User: An exposed phenylalanine sits on a strand in the middle of this site, on a DUF1918 domain-containing protein from Frankia. How does a nanobody fit around it?

Target sequence: MRAHPGDTLVVHRHTTRQPDRLGEIFEVRSVAGDPPFAVRWSGTGHVSFVYPGPDAEIRHRDEEACGGAG

Starting nanobody: EVQLVESGGGLVQPGGSLRLSCAASGRTSSDYIMGWYRQAPGKGRELVAGILWDGSLRGYADSVKGRFTISRDNAKNTLYLQMNSLRPEDTAVYYCAFIDLSKYGYYELEPNYWGQGTLVTVSS

The predicted pose of the binder on its target:
């Protein structure tokens, strides 16, 4: 899973009452954009490093999520 | 196991600067993140800055971006945090942290090892 600064990390939740968790990927490894990512989470505003799991997808800033482009 | 020893905390006036150091020792993996977390009184511990072992990834909390700089000295196995333009809200205990990327992490990465913390007080 690869990302660029400005992309959105979307983490899907398994309950109908919890919306997807969204974060901005604001730093990535310099060349390939491989995990881990630096993420600023919406709502809380806190920053963490993230290695995305199977419940996550990346949406490019100017396009649909790139997971389908595989 | 990894041992982390912080130093460099203290009392400083607003607008001042401090440099924190964290000496790492013990057996380390070749793939890791080191970082600084802080905990203000009555609040949770939050990430301030982190750096990947090869320097290819750095992350900063928005509240410190442009004022704090994280760096590493590979020869000394030492992590630094240069804190400039300090403000009273930066007052906290600062913890050095080590995230071992050779251990599988699923979602948000959490430190495997912590230092004991160093107090930074910003007050006039």
């Amino acid at each position: 899973m690869r990302a660029h600064p400005g992309d959105t990390l979307v983490v899907h939740r398994h309950t109908t009452r919890q919306p997807d968790r969204l974060g901005e990927i604001f730093e990535v490894r310099s060349v390939a954009g491989d995990p881990p990512f630096a993420v600023r989470w919406s709502g809380t505003g806190h920053v963490s490093f993230v290695y995305p799991g199977p419940d996550a997808e990346i949406r490019h800033r100017d396009e649909e999520a790139c997971g389908g482009a595989g | 196991e990894v041992q982390l020893v912080e130093s460099g905390g203290g009392l400083v006036q607003p607008g001042g600067s401090l440099r924190l150091s964290c000496a790492a020792s013990g057996r380390t993996s070749s793939d890791y993140i080191m970082g600084w977390y802080r905990q203000a009184p009555g609040k949770g511990r939050e990430l301030v800055a982190g750096i990947l072992w090869d320097g290819s990834l750095r992350g900063y909390a928005d509240s410190v971006k442009g004022r704090f700089t994280i760096s590493r000295d590979n020869a000394k196995n030492t992590l630094y945090l240069q804190m400039n333009s300090l403000r009273p809200e930066d007052t906290a205990v600062y913890y050095c942290a080590f995230i071992d990327l050779s251990k599988y992490g699923y979602y948000e990465l959490e430190p495997n090892y912590w230092g004991q913390g160093t107090l930074v007080t910003v007050s006039s």

Model: Every structure and binding effect here is predicted; no binder has been made or tested. Numbering runs sequentially along each chain, not by an antibody scheme.

That residue is the target's Phe49, surrounded by the nanobody's Ile33 (CDR1), Leu47 (framework), Leu57 (CDR2) and Leu109 (CDR3). Nanobody Asp54, Asp62 and Glu108 form salt bridges with target Arg29, Arg40 and Arg21, respectively. Each step makes replacements in the incumbent, the best nanobody so far, and is judged against it.

User: The first step is Gly59→Leu + Tyr106→Val + Leu109→His. Gly59 grazes target Phe26, Ala38 and Phe49, and Tyr106 grazes Tyr51, Pro52 and Gly53. Leu109 lies against Pro36, Phe49, Val50 and Tyr51, sharing a backbone hydrogen bond with Phe49.

Model: This is expected to be a weaker binder, and no reliable pose emerges. Leucine may crowd position 59, or polar histidine may suit the hydrophobic patch at 109 poorly.

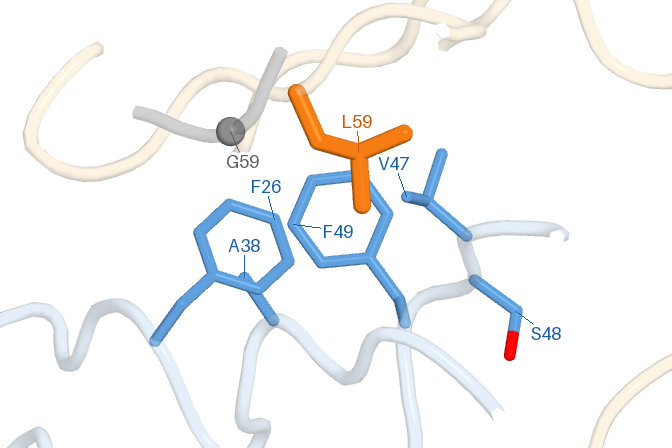
Gly59→Leu near target Phe26, Ala38 and Phe49, with the old side chain gray, the new one orange and the target blue. Dashes in these pictures mark polar contacts in a single prediction; the text goes by what most predictions agree on, which may be fewer bonds.

User: What about Leu52→Arg + Gly59→Ala? Leu52 rests on target Arg29, and Gly59 skims Phe26, Ala38 and Phe49.

Model: The pair is predicted to be neutral, so the starting design stays. Ala59 meets target Phe26, Glu27 and Phe49, while Arg52 puts a positive charge beside Arg29. Better packing and repulsion may cancel, or both may matter little.

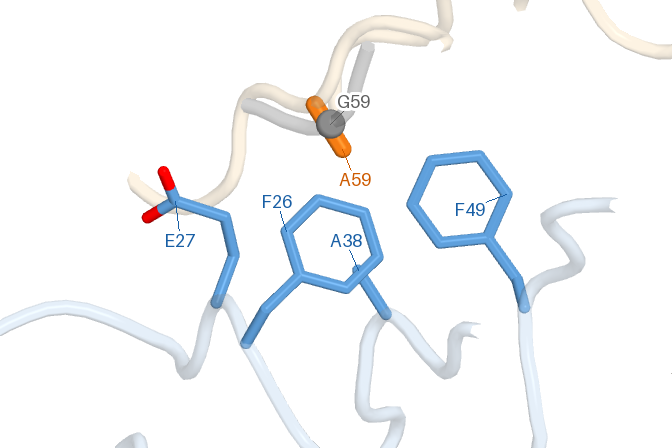
Gly59→Ala with target Phe26, Glu27, Ala38 and Phe49.

User: Next is Leu57→Tyr + Glu108→Tyr. Leu57 covers target Glu27, Val28, Pro36 and Phe49. Besides its salt bridge, Glu108 hydrogen-bonds to Trp41, His46 and Ser48.

Model: It scores below the incumbent, without a dependable pose. Tyrosine cannot supply the charge that pairs with target Arg21, a plausible cost, though the ring at 57 could also be responsible.

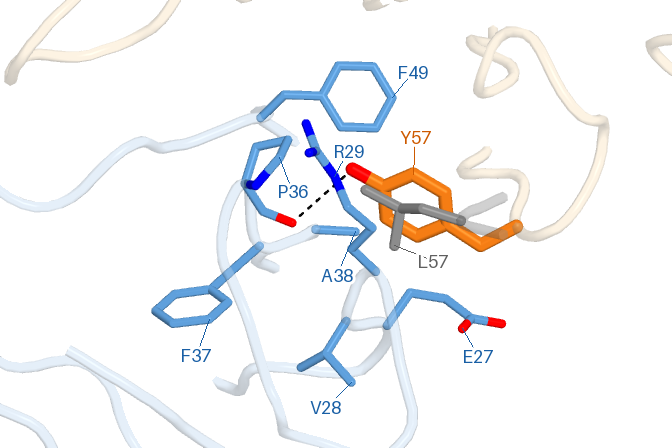
Leu57→Tyr with target Glu27, Val28, Pro36 and Phe49.

User: And Leu52→Asp + Asp54→Glu? Both old residues meet target Arg29, one by packing and one by charge.

Model: They score level with the incumbent, which stays. Glu54 has no lasting contact, but Asp52 and the nanobody's Asp31 now pair with Arg29. That flexible side chain can apparently take its countercharge from different places.

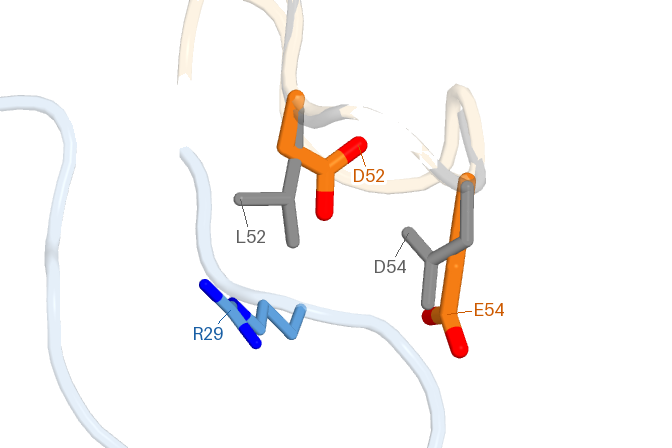
Leu52→Asp + Asp54→Glu beside target Arg29.

User: What does Tyr106→Asp + Leu109→Phe do? Tyr106 brushes target Tyr51 to Gly53, and Leu109 covers Pro36 and Phe49 to Tyr51.

Model: The prediction is deleterious. Phe109 keeps the backbone bond but leaves Pro36, Asp106 only grazes Tyr51, and nanobody Glu108 loses its bond to target His46. The larger ring may shift CDR3, though the new charge could contribute.

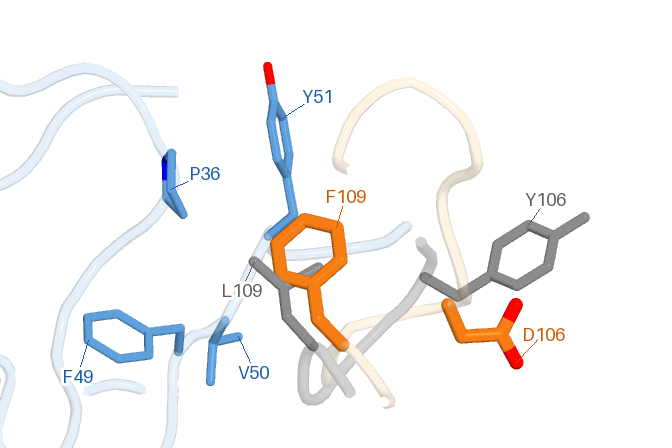
Leu109→Phe + Tyr106→Asp with target Pro36, Phe49, Val50 and Tyr51.

User: Take Gly59→Asp + Leu109→Ala, where the glycine lightly touches target Phe49 and the leucine presses against it.

Model: A far weaker binder is expected, and its placement is uncertain. Aspartate probably brings an unpaired charge among aromatic rings, while alanine removes much of the hydrophobic cover.

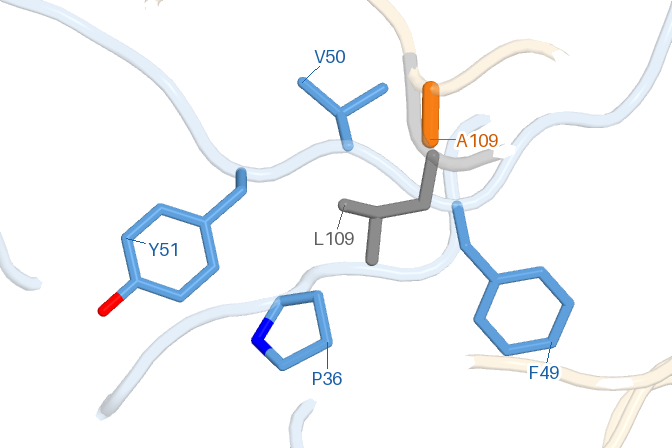
Leu109→Ala with target Pro36, Phe49, Val50 and Tyr51.

User: How about Gly105→Pro + Tyr107→Gly? Gly105 grazes target Tyr51. Tyr107 touches Val11, hydrogen-bonds to Arg21 and pairs backbones with Tyr51.

Model: This is predicted to be beneficial and becomes the incumbent. Gly107 retains only the backbone bond, Pro105 has no steady contact, and nanobody Leu57 gains target Arg29. Contacts hardly explain the improvement; proline's rigidity and glycine's freedom may together favor the bound loop shape.

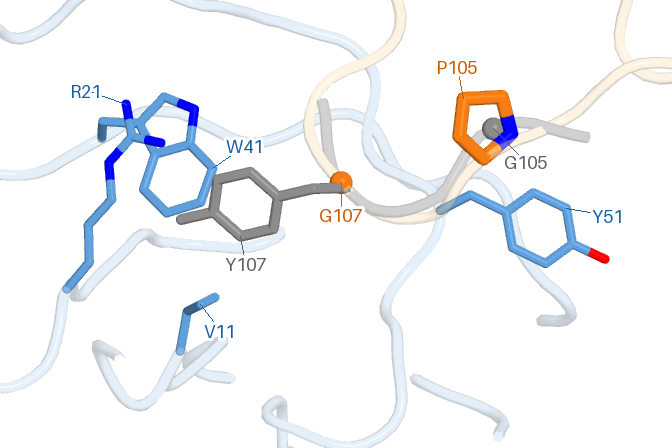
Tyr107→Gly + Gly105→Pro with target Val11, Arg21, Trp41 and Tyr51.

User: Then Arg58→Gln + Gly59→Gln? Arg58 just reaches target Glu27, and Gly59 still skims Phe26, Ala38 and Phe49.

Model: The variant scores below the incumbent. Gln58 still grazes Glu27, and Gln59 spreads across target Phe26, Ala38 and Val47 to Phe49, hydrogen-bonding to the Ser48 backbone. Crowding, or the lost positive charge near Glu27, may outweigh those additions.

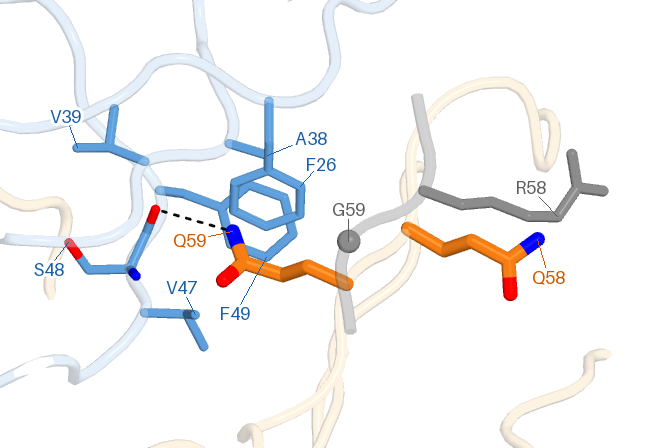
Gly59→Gln + Arg58→Gln with target Phe26, Ala38, Val47, Ser48 and Phe49.

User: Consider Leu57→Phe + Gly59→His. Leu57 now spans target Glu27 to Arg29, Pro36 and Phe49, with Gly59 lightly touching Phe49 nearby.

Model: These are predicted to be strongly deleterious. Phe57 loses Pro36, His59 meets target Phe26, Glu27, Val47 and Phe49, and nanobody Asp31 pairs with Arg29. Two rings probably overfill the space beside Phe49.

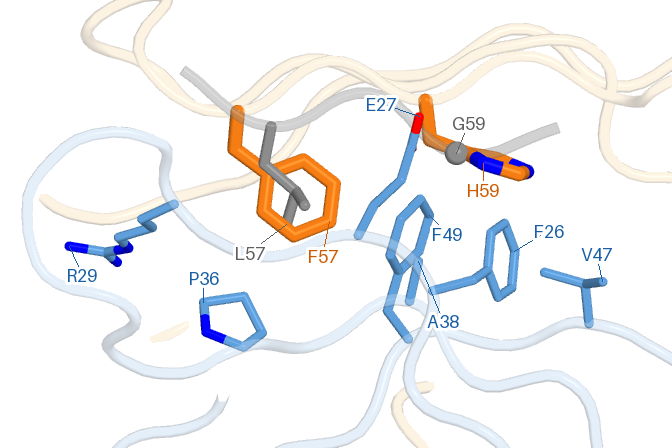
Leu57→Phe + Gly59→His with target Phe26, Glu27, Pro36 and Phe49.

User: What follows from Tyr104→Phe + Leu109→Ser? In the incumbent, Tyr104 leans on target Tyr51, and Leu109 on Phe49 and Val50.

Model: It is expected to be a weaker binder. Phe104 leaves the target. Ser109 keeps the backbone pairing and adds a hydrogen bond to the Phe49 backbone, but loses Val50. That bond may be poor compensation for leucine's hydrophobic packing.

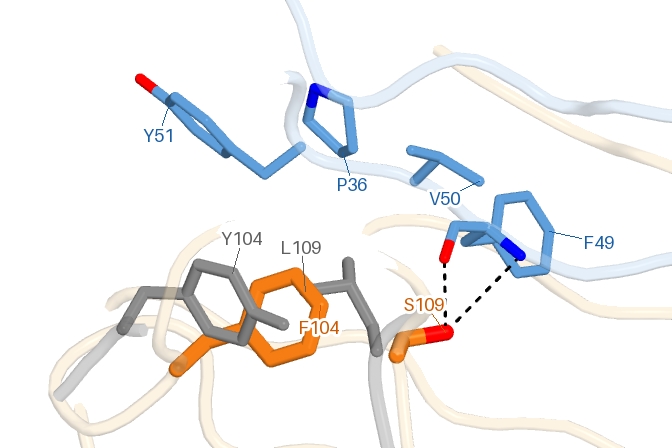
Leu109→Ser + Tyr104→Phe with target Phe49, Val50 and Tyr51.

User: And Leu57→Ile + Tyr104→Gly? Leu57 reaches from target Glu27 across to Phe49, and Tyr104 contacts Tyr51.

Model: The incumbent scores above this variant. Ile57 loses Phe49 and Gly104 makes no stable contact. Nanobody Glu108 stops packing against target Trp41, though Asp31 gains Arg29. Isoleucine branches nearer the backbone and may lack leucine's fit; glycine may also loosen CDR3.

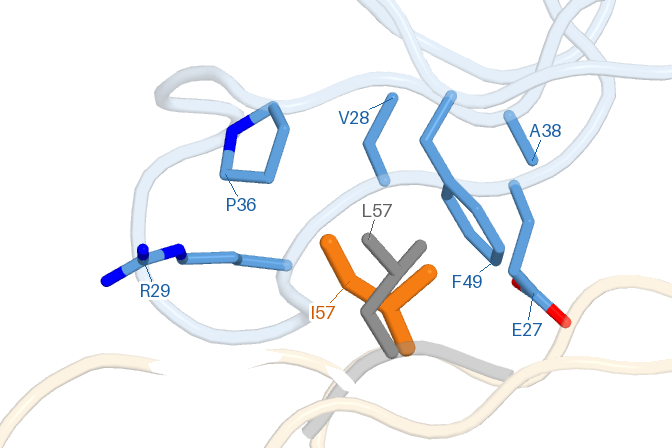
Leu57→Ile with target Glu27, Val28, Arg29, Pro36 and Phe49.

User: What of Ile51→Leu + Tyr104→Trp? Ile51 scarcely reaches target Phe49, while Tyr104 rests on Tyr51.

Model: The predicted effect is neutral, and the incumbent stays. Leu51 remains marginal, Trp104 only brushes Tyr51, and nanobody Leu57 loses target Arg29. Both replaced positions seem peripheral enough to accept similar side chains.

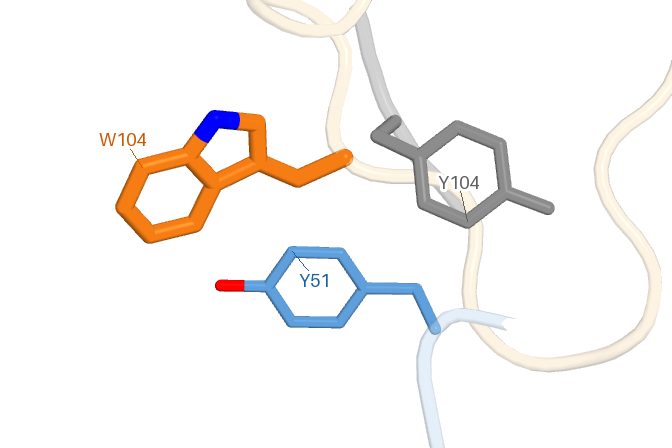
Tyr104→Trp beside target Tyr51.

User: Now Ile33→Phe + Ser56→Gln. Ile33 touches target Pro36 and Phe49. Ser56 lies against Arg29 and shares a backbone hydrogen bond with Ser30.

Model: This scores far below the incumbent. Phe33 keeps only Phe49, and Gln56 touches Arg29 and Val31 but loses the backbone bond. Nanobody Leu109 also loses target Val50. Extra bulk at either position may push the loops out of register.

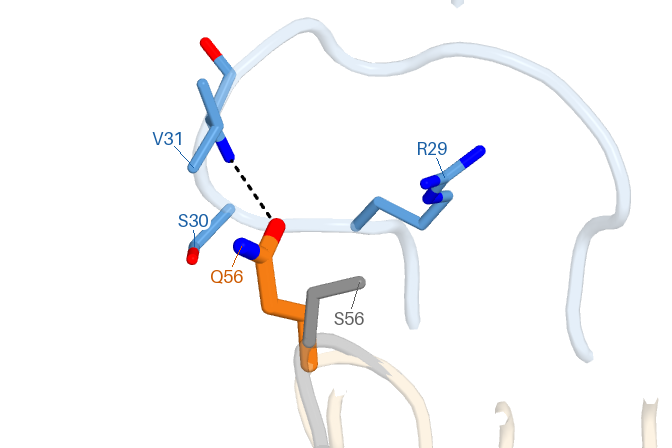
Ser56→Gln with target Arg29, Ser30 and Val31.

User: How does Gly50→Pro + Leu52→Ala + Asp54→Asn fare? Gly50 grazes target Phe49, Leu52 rests on Arg29, and Asp54 pairs with its charge.

Model: The combination is predicted to be deleterious. Pro50 and nanobody Ile99 now meet Phe49, but Leu57 loses both that ring and Pro36, and Glu108 loses His46. Ala52 only grazes Arg29, and Asp31 takes over the salt bridge as Asn54 disengages. Proline may distort the base of CDR2, though its effect is not isolated.

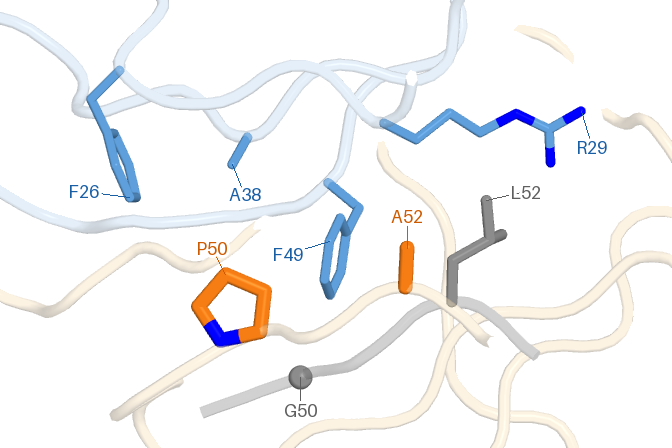
Gly50→Pro + Leu52→Ala with target Phe26, Arg29, Ala38 and Phe49.

User: What about Lys103→Leu + Tyr106→Leu? Lys103 has no steady contact, and Tyr106 now lies on target Tyr51, Gly53 and Pro54.

Model: This is expected to be a stronger binder, and it is carried forward. Leu103 stays off the target and Leu106 keeps only Gly53, so contacts do not explain the gain. Dropping a positive charge might help against an arginine-bearing site.

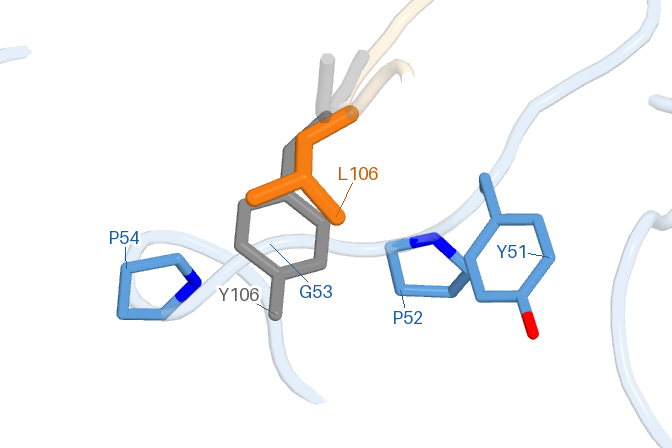
Tyr106→Leu with target Tyr51, Pro52, Gly53 and Pro54.

User: Next comes Trp53→His + Gly59→Ala + Tyr104→His. Neither Trp53 nor Tyr104 holds a contact in this incumbent, and Gly59 skims target Phe26, Ala38 and Phe49.

Model: It scores above the incumbent and takes its place. Neither histidine engages the target, while Ala59 nestles against Phe26 and Phe49. A methyl group plausibly fills a small gap, but Ala59 was also in a neutral pair, so the credit is uncertain.

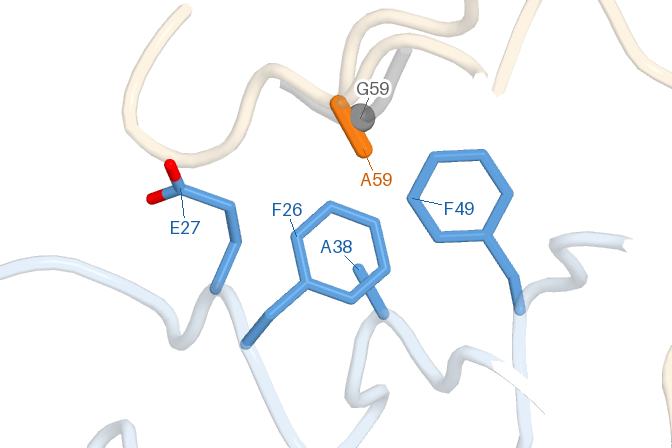
Gly59→Ala with target Phe26, Glu27, Ala38 and Phe49.

User: And Asp54→Ser + Leu106→Pro? Asp54 forms its salt bridge with target Arg29, and Leu106 now just brushes Tyr51 and Pro52.

Model: The expectation is a weaker binder. Ser54 disengages and Pro106 grazes Tyr51 and Gly53. Nanobody Asp31 and Ser56 pick up bonds to Arg29, but Leu57 loses target Pro36. Those substitutes may fall short, or consecutive prolines may constrain CDR3 too much.

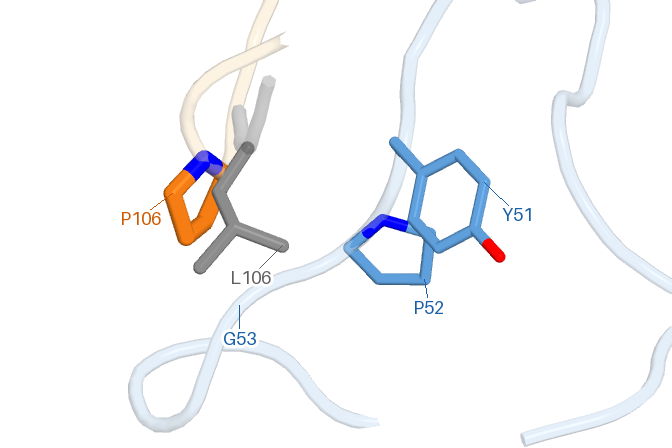
Leu106→Pro with target Tyr51, Pro52 and Gly53.

User: What does Leu106→Trp + Gly107→Tyr do? Leu106 grazes target Tyr51 and Pro52, and Gly107 pairs backbones with Tyr51.

Model: This is predicted to be deleterious. Trp106 covers target Pro52 to Pro54, and Tyr107 keeps the backbone bond while regaining Val11 and Arg21. Nanobody Leu109 gains Tyr51, and Lys65 no longer sits near the like charge of target Arg40. However, Glu108 loses its hold on Trp41, which suggests that the rings displace a more valuable neighbor.

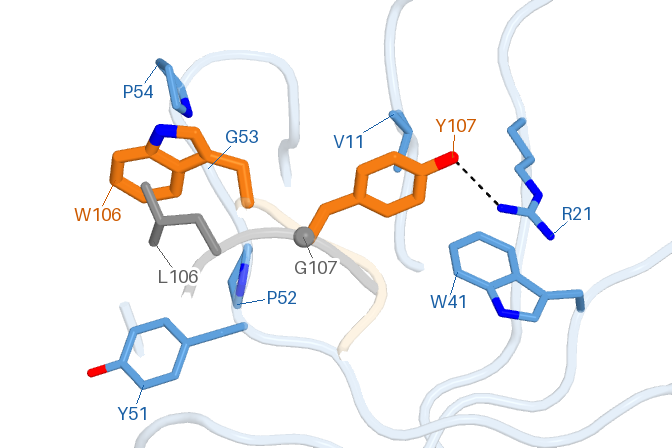
Gly107→Tyr + Leu106→Trp with target Val11, Arg21, Trp41 and Tyr51 to Pro54.

User: Which design is best overall?

Model: The one carrying Trp53→His + Gly59→Ala + Lys103→Leu + Tyr104→His + Gly105→Pro + Tyr106→Leu + Tyr107→Gly. It is expected to be a far stronger binder than the start, with moderate confidence in the modelled interface.

Final nanobody: EVQLVESGGGLVQPGGSLRLSCAASGRTSSDYIMGWYRQAPGKGRELVAGILHDGSLRAYADSVKGRFTISRDNAKNTLYLQMNSLRPEDTAVYYCAFIDLSLHPLGELEPNYWGQGTLVTVSS

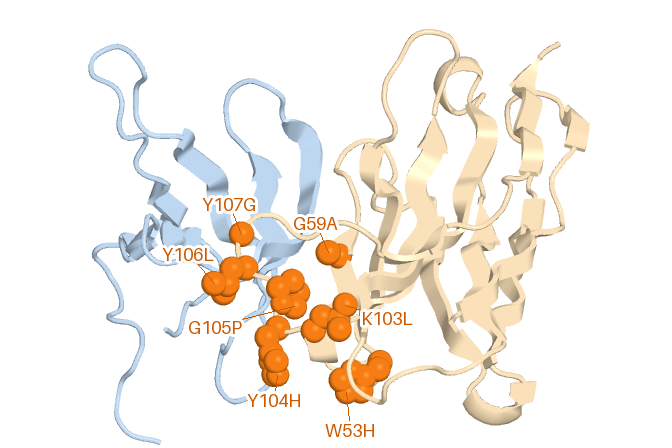
The final complex, with the target pale blue, the nanobody pale orange and side chains that differ from the start as orange spheres.

User: So what does this target want from a binder?

Model: The predictions favor a snug aliphatic surround for target Phe49: nanobody Ile33, Leu47, Leu57 and Leu109, with a small residue such as alanine at 59. Around it they favor acidic partners for the target's arginines: Asp54 or a nearby acid for Arg29, Asp62 for Arg40, and Glu108 for Arg21, placed to bond with Trp41, His46 and Ser48 too. Backbone hydrogen bonds from nanobody positions 56, 107 and 109 to target Ser30, Tyr51 and Phe49 hold the loops in place.

Because replacements came in groups, single-position lessons are inferences. Still, the predictions favor Pro105, Leu106 and Gly107 over a loop with large rings at 106 and 107. They argue against anything larger than alanine at 59, rings at 33 or 57, and giving up Leu109 or Glu108, even when the exchange adds contacts.